The target is a DUF4242 domain-containing protein from Cyanophyceae, possibly a single domain of it.

Target sequence: MALVIVETLADTPLTPENPTETDYQILDCLGARMGTWQYSLLSRDRLRMLCVFEAPDAESVRESYRRAGGTFDRIWSAQRVPPAAPPQPKGVPLTVIESIYPEDFTPEQWQVAHDALQTLDPEQGVAWVKSYLSLGHSRGFSELQAPNTEVVEAAYQQVGLPFSWVWSANVIQP

Starting binder sequence: MDWSAEEIERRSAEVRRAFDAVAELLARDPGRRPDGDRSLNRIALQLYVISQYPDAIGTPALRRELDWLREATAALLAQ

The predicted pose of the binder on its target:
Amino acid sequence: MALVIVETLADTPLTPENPTETDYQILDCLGARMGTWQYSLLSRDRLRMLCVFEAPDAESVRESYRRAGGTFDRIWSAQRVPPAAPPQPKGVPLTVIESIYPEDFTPEQWQVAHDALQTLDPEQGVAWVKSYLSLGHSRGFSELQAPNTEVVEAAYQQVGLPFSWVWSANVIQP
Amino acid sequence: MDWSAEEIERRSAEVRRAFDAVAELLARDPGRRPDGDRSLNRIALQLYVISQYPDAIGTPALRRELDWLREATAALLAQ
């Protein structure tokens, strides 16, 4: 079993609390392929969503979307750091920060900068929760508890972690 | 039928416990699956919907999903 991330960038706000039949069909197709939906992260403007699945492989998830007529921008296999981290409790403010890593940014450099992030002064208000890194180390995202996205951006800049965009998230989970 | 807020909460908690019991069983035996034309993923999304709209648990569609979940749980636990 593997962790699989599905990225969606929407033209109109997503409403997972009012699921479409396509939404249900994706999940049924996923279940038929031994996949389980873990949770999703939805931006406050509802135009960006990351879905976390456990499945045999990324192709199983891609076929589930294709069969159901679902749309997505990217699907990739991930490792979670730490491996067993649970989803965050509902109602806790969460920031998501997504990265596309430069080719010369190594997993070792990631680890050093990430360790530095975890030692930042608690008064900065940033608490790292977990990260998802693609198996080829080309991209990833992290979940952090923080009062706003600006604090997370500043922390990333301070420790030298590259990032592409940052947003406040609502957790979508059972 | 009009359910009180207390009754909606009680029934929602019943669904969550049943879902958790089946999910835990499947985690220990991943080859074992409920009846295949509906998935636990569908029920998981319905649990999210309930958390946003507690009154939704009283709809015929959700009641059918709850009935399926109860039956699947009983069948798996009887093994």
């Amino acid at each position: 079993m593997a962790l699989v991330i599905v990225e969606t960038l929407a033209d109109t706000p997503l409403t997972p609390e009012n699921p479409t039949e396509t939404d249900y069909q994706i999940l049924d197709c996923l279940g038929a392929r031994m996949g389980t939906w873990q949770y999703s992260l939805l931006s406050r403007d509802r135009l960006r969503m990351l879905c976390v699945f456990e499945a045999p492989d990324a192709e199983s998830v891609r076929e589930s979307y294709r069969r159901a007529g679902g749309t997505f921008d990217r699907i990739w296999s991930a490792q979670r750091v730490p491996p067993a981290a649970p989803p965050q409790p509902k109602g806790v403010p969460l920031t998501v920060i997504e990265s596309i890593y430069p080719e010369d940014f190594t997993p070792e450099q990631w680890q050093v900068a990430h360790d530095a992030l975890q030692t930042l002064d608690p008064e900065q208000g940033v608490a790292w929760v977990k990260s998802y890194l693609s198996l080829g180390h080309s991209r990833g995202f992290s979940e952090l508890q923080a009062p706003n996205t600006e604090v997370v951006e500043a922390a990333y800049q301070q420790v030298g972690l590259p990032f592409s965009w940052v947003w406040s998230a609502n957790v979508i989970q059972p | 039928m009009d359910w009180s807020a207390e009754e909606i909460e009680r029934r929602s908690a019943e669904v969550r416990r049943a879902f958790d019991a089946v999910a835990e069983l499947l985690a220990r035996d991943p080859g074992r699956r409920p009846d295949g034309d509906r998935s636990l993923n569908r029920i998981a999304l319905q649990l999210y919907v309930i958390s946003q709209y507690p009154d939704a648990i009283g709809t015929p569609a959700l009641r059918r999903e709850l009935d399926w979940l109860r039956e699947a749980t009983a069948a798996l636990l009887a093994q």

All structures and binding outcomes here come from computation, not from experiments.

Problem: The binder's Asn41 hydrogen-bonds to the target's backbone at Leu27, Gly35 and Trp37. What follows from changing Asn41 to Leu?

Solution: The change is predicted to be strongly deleterious, and no reliable complex emerges. Leucine is similar in size but lacks the amide, so it probably leaves those backbone groups without partners.

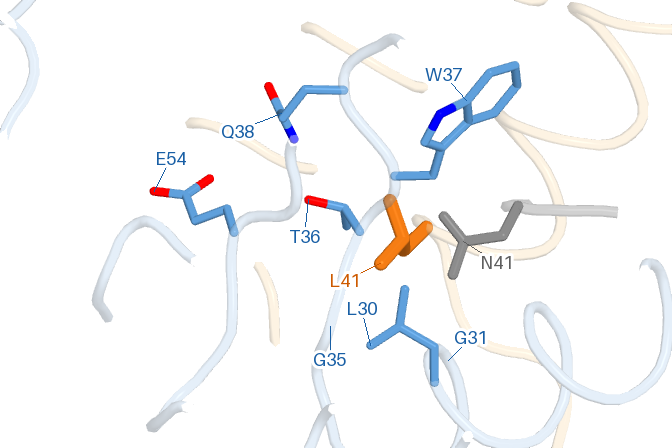
Asn41 to Leu, overlaid on the earlier pose near the target's Gly35 and Trp37, with the old side chain gray, the new one orange and target residues blue. In every panel, a dashed line is a polar contact in that particular model; only those that persist from model to model count as bonds in the text.

Problem: The binder's Tyr48 rests against the target's Pro16, Glu17, Ile172 and Gln173. How does Tyr48 to Arg fare?

Solution: It is expected to hurt badly, leaving the binder's placement uncertain. Arginine could in principle pair with Glu17, but a flexible, charged chain may be a poor substitute for a broad ring.

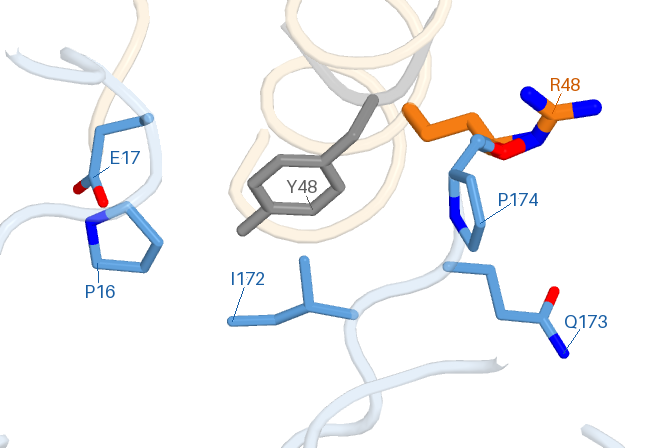
Tyr48 to Arg near the target's Pro16, Glu17, Ile172 and Gln173.

Problem: In the binder, Ser39 hydrogen-bonds to the target's Leu27 and Asp28, Leu45 contacts its Pro19, Tyr24, Leu27 and Trp37, and Tyr53 touches its Glu17. What if Ser39 to Arg, Leu45 to Phe and Tyr53 to Lys come together?

Solution: The trio is predicted to be strongly deleterious, with no dependable pose. Larger side chains at 39 and 45 may crowd the interface, but no single change can be blamed.

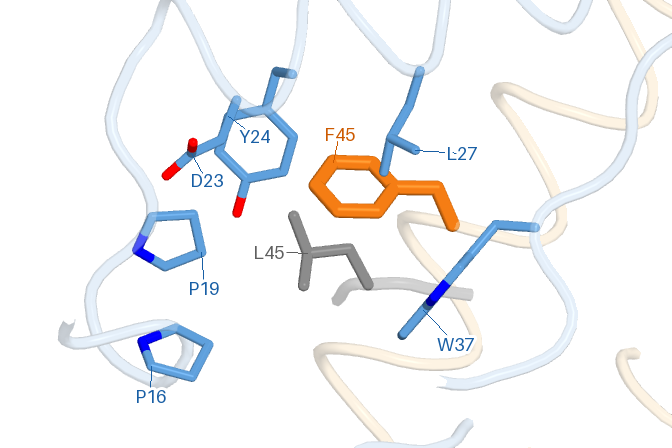
Leu45 to Phe, overlaid on the earlier pose near the target's Pro19, Tyr24, Leu27 and Trp37.

Problem: The binder's Asp37 only grazes the target's Asp28. What does Asp37 to Phe do?

Solution: It is predicted to be beneficial and gives the best design so far. The ring lies against the target's Gly31, Met34 and Thr36, probably covering nonpolar surface while removing a negative charge near Asp28. The binder's Arg38 and Phe19 also gain contacts, although its Ser39 and Arg33 lose theirs.

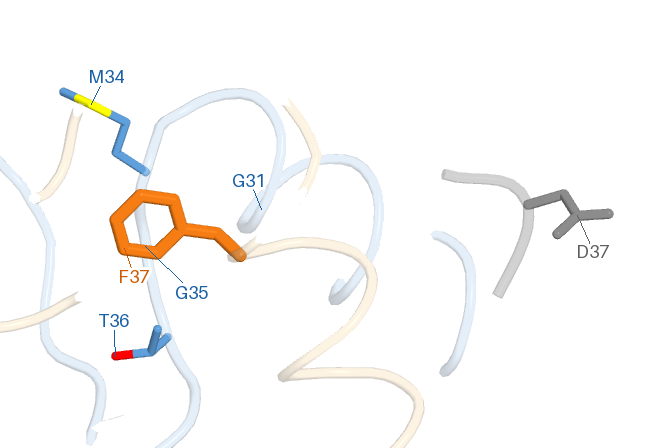
Asp37 to Phe near the target's Gly31, Met34 and Thr36, with the old binder overlaid on the new pose.

Problem: With Phe37 retained, the binder's Ala44 sits against the target's Trp37 and Pro174. What is the effect of Ala44 to Arg?

Solution: The change is expected to hurt greatly. Arginine keeps both contacts and adds hydrogen bonds to the target's Trp37 and Gln38 backbone, while the binder's Phe19 leaves Pro174. A long, charged side chain may be costly in this snug site.

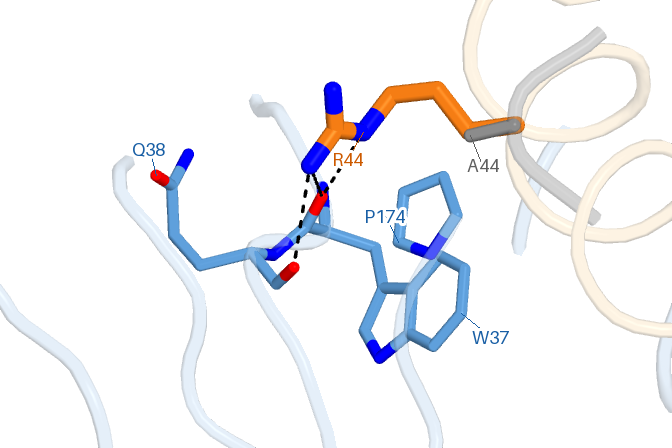
Ala44 to Arg near the target's Trp37, Gln38 and Pro174.

Problem: Ala56, in a binder loop, has no lasting contact with the target. Does Ala56 to Gly matter?

Solution: It is predicted to be neutral and is not kept. Glycine makes no lasting contact either. The binder's Tyr53 loses its hold on the target's Glu17 and Asn18, which suggests those contacts contribute little.

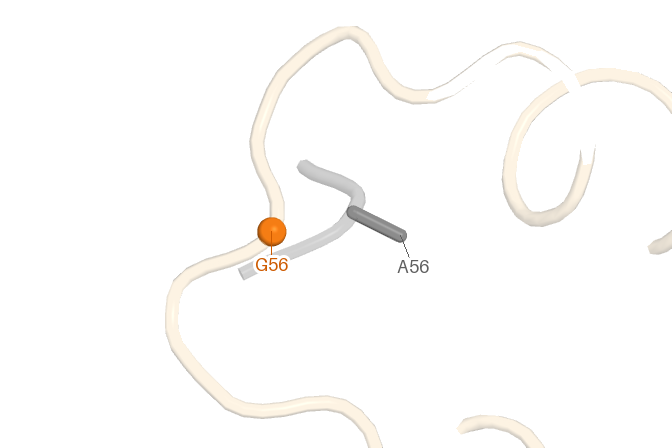
Ala56 to Gly, with no target residue close enough to draw.

Problem: Ala27, in the binder's first helix, does not consistently reach the target. What comes of Ala27 to Arg?

Solution: The predicted effect is neutral, so the best design so far stands. Arginine forms a salt bridge with the target's Glu54, but such pairs often yield little when water competes for both charges.

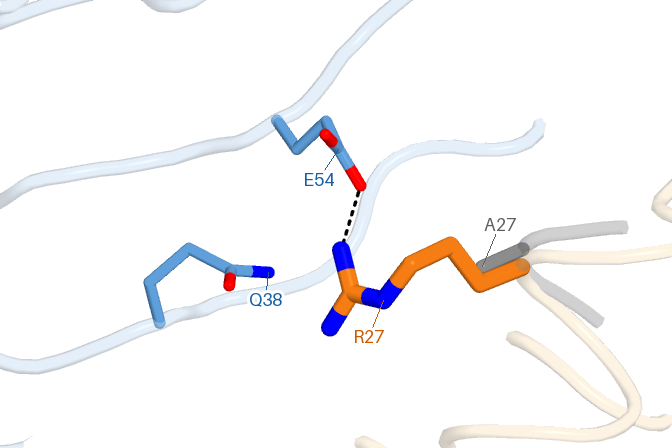
Ala27 to Arg near the target's Gln38 and Glu54.

Problem: The binder's Asn41 still bonds to the target's backbone at Leu27, Gly35 and Trp37. How does Asn41 to Tyr compare?

Solution: This design is predicted to be highly deleterious and finds no convincing pose. Tyrosine can hydrogen-bond, but its lone hydroxyl on a bulky ring probably cannot reproduce the compact amide's geometry.

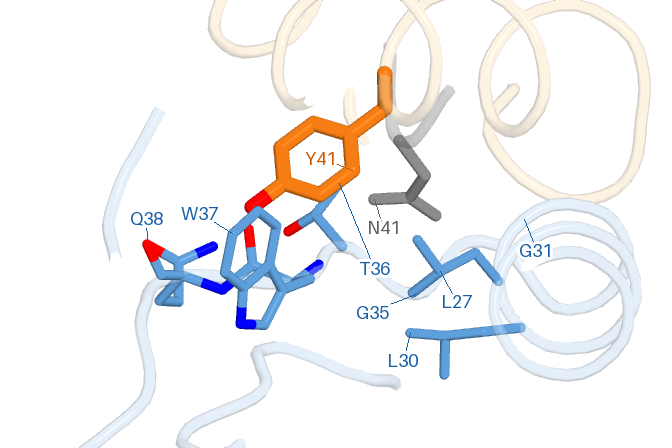
Asn41 to Tyr, overlaid on the earlier pose near the target's Leu27, Gly35 and Trp37.

Problem: The binder's Val49 leans on the target's Pro19. What happens with Val49 to Phe?

Solution: It is expected to hurt severely, and the complex cannot be modelled with confidence. Both residues are nonpolar, so the likely trouble is a ring too large for the space beside the target's loop.

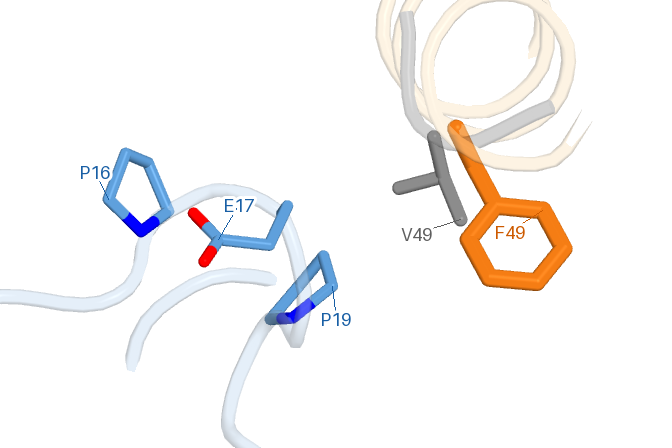
Val49 to Phe near the target's Pro16, Glu17 and Pro19.

Problem: The binder's Tyr48 spans the target's Pro16, Glu17, Ile172 and Gln173. What does Tyr48 to Thr bring?

Solution: A strongly deleterious effect is predicted. Threonine touches the target's Trp37, Ile172 and Gln173 and bonds to the Gln173 backbone, but misses Pro16 and Glu17, and other contacts rearrange. Since arginine also fares poorly, the ring's breadth across both target segments seems important.

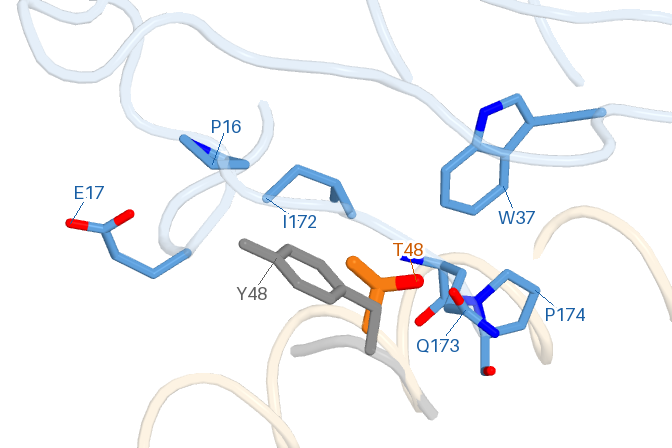
Tyr48 to Thr near the target's Pro16, Glu17, Trp37, Ile172 and Gln173.

Problem: The binder's Ser12, Ala27 and Leu62 all lack steady target contacts. What results from combining Ser12 to Ala, Ala27 to Arg and Leu62 to Gly?

Solution: The combination is expected to help, and all three enter the best design so far. None of the new residues steadily touches the target. Elsewhere, the binder's Arg33 and Pro34 settle against the target's Met34, and Pro34 against its Ala32, while the binder's Arg16, Phe19 and Gln46 lose interactions. The contacts do not clearly explain the gain, and Ala27 to Arg alone was predicted to be neutral.

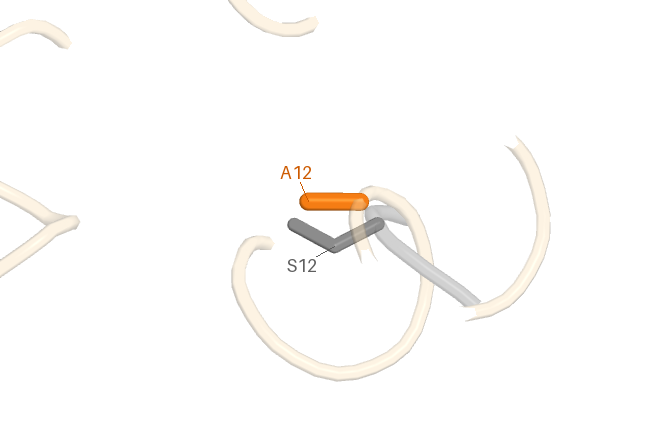
Ser12 to Ala, with the old binder overlaid on the new pose and no target residue close enough to draw.

Problem: The binder's Leu45 contacts the target's Pro19, Tyr24, Leu27 and Trp37. Its Leu77 lies on the target's Thr36 and Pro174, with backbone hydrogen bonds to Thr36 and Gln38, and its Ala78 skims Gln38 and Glu54. How do Leu45 to Ala, Leu77 to Met and Ala78 to Glu fare together?

Solution: They are predicted to be deleterious. Ala45 scarcely reaches the target, Met77 touches the target's Thr36 and Trp37 without the backbone bonds, and Glu78 brushes the like-charged Glu54. Any of these could contribute.

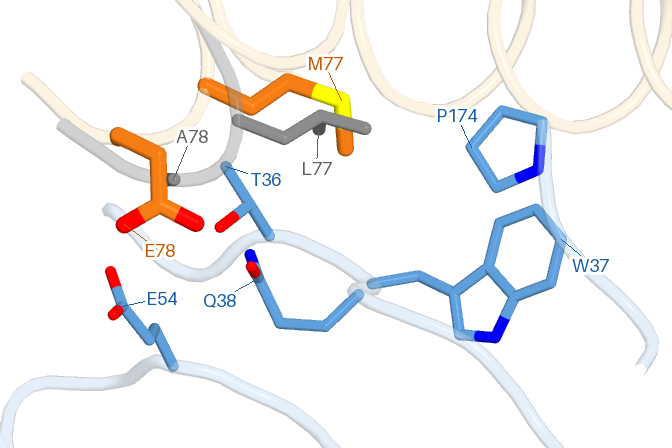
Leu77 to Met and Ala78 to Glu near the target's Thr36, Gln38, Glu54 and Pro174.

Problem: The binder's Phe37 covers the target's Gly31, Met34 and Thr36, Asn41 bonds to the target's backbone, and Leu77 rests on its Thr36 and Pro174. What about Phe37 to Tyr, Asn41 to Asp and Leu77 to Gln?

Solution: The set is expected to hurt heavily, with no trustworthy pose. Aspartate cannot donate hydrogen bonds as asparagine does, which makes it a plausible cause, though the other two changes may share the blame.

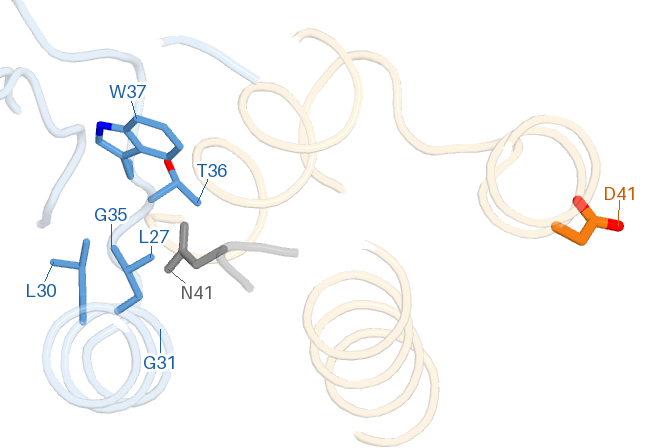
Asn41 to Asp, overlaid on the earlier pose near the target's Leu27, Gly35 and Trp37.

Problem: In the best design so far, the binder's Ala44 still meets the target's Trp37 and Pro174. What does Ala44 to Arg do in this setting?

Solution: Again it is predicted to be strongly deleterious. Arginine bonds to the target's Trp37 backbone and the binder's Arg42 gains a salt bridge to the target's Glu21, but the binder's Arg33 and Pro34 lose their contacts. The extra bulk may shift the helix.

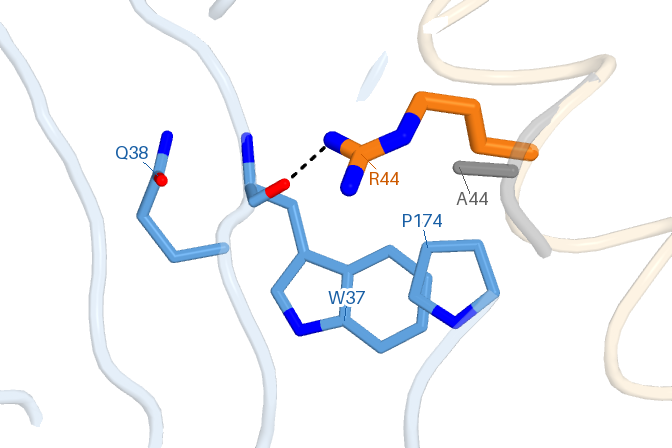
Ala44 to Arg beside the target's Trp37, Gln38 and Pro174.

Problem: Near the binder's end, Ala78 lightly touches the target's Gln38 and Glu54. What follows from Ala78 to Val?

Solution: The change is expected to help and joins the best design so far. Valine's own contacts stay faint, but the binder's Gln79 now touches the target's Met1 and hydrogen-bonds to its Thr36 and Met34 backbone. Valine favors an extended backbone, which may position the tail.

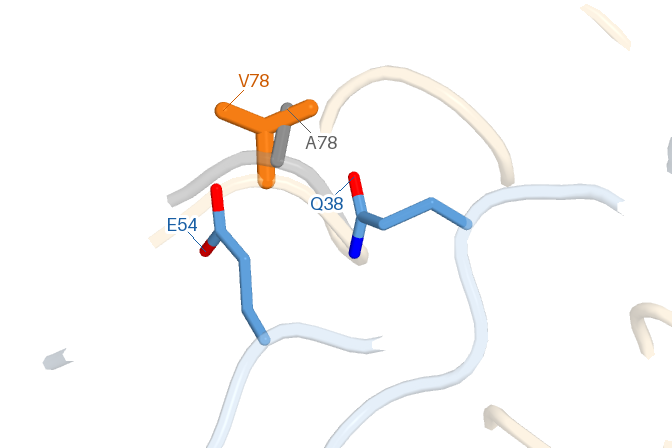
Ala78 to Val near the target's Gln38 and Glu54.

Problem: The binder's Pro34 touches the target's Ala32 and Met34, Leu45 its Pro19, Tyr24, Leu27 and Trp37, and Tyr48 its Pro16, Glu17, Ile172 and Gln173. How do Pro34 to Ala, Leu45 to Phe and Tyr48 to Leu perform together?

Solution: Their predicted effect is deleterious, and they are dropped. Phe45 adds the target's Asp23 to its contacts, but Ala34 gives up Met34, and Leu48 gives up Pro16 and Gln173. Lost coverage may be responsible, though the changes cannot be separated.

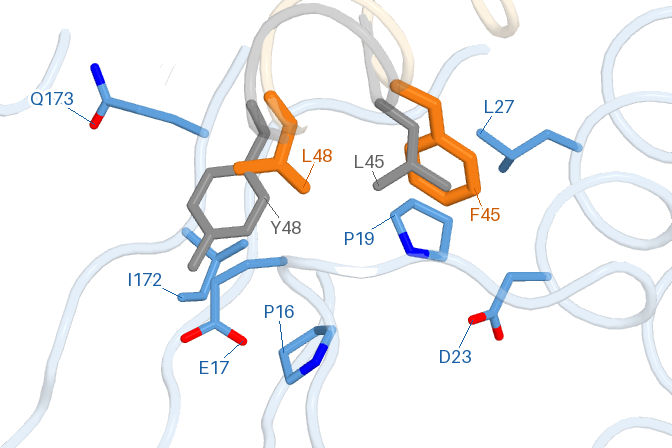
Leu45 to Phe and Tyr48 to Leu near the target's Pro16, Glu17, Pro19, Asp23 and Ile172.

The best design overall carries Ser12 to Ala, Ala27 to Arg, Asp37 to Phe, Leu62 to Gly and Ala78 to Val. It is predicted to bind far better than the start, with a confidently modelled interface.

Final binder sequence: MDWSAEEIERRAAEVRRAFDAVAELLRRDPGRRPDGFRSLNRIALQLYVISQYPDAIGTPAGRRELDWLREATAALLVQ

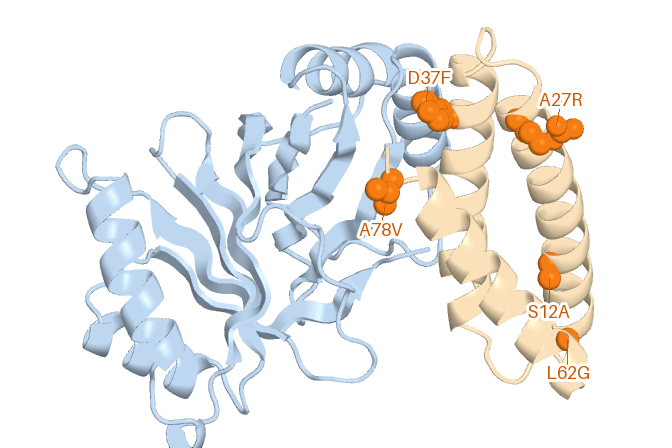
The final complex, with the target pale blue, the binder pale orange and side chains that differ from the start as orange spheres.

For this target, the predictions favor an interface carried by the binder's second helix. They favor phenylalanine at 37 over the target's Gly31, Met34 and Thr36, asparagine at 41 for backbone hydrogen bonds, and tyrosine at 48 reaching from the target's Pro16 to its Gln173. Small alanine suits 44 and compact valine suits 49. Leucine at 45 fits the target's Pro19, Tyr24, Leu27 and Trp37, though its replacements were tried only in combination. The binder's Arg42 pairs with the target's Asp28, and a Leu77, Val78, Gln79 tail adds contacts around the target's Thr36.

The predictions argue against replacing the binder's Asn41 or Tyr48, putting bulk at 44 or 49, and assuming that an extra hydrogen bond or salt bridge makes up for a poorer fit.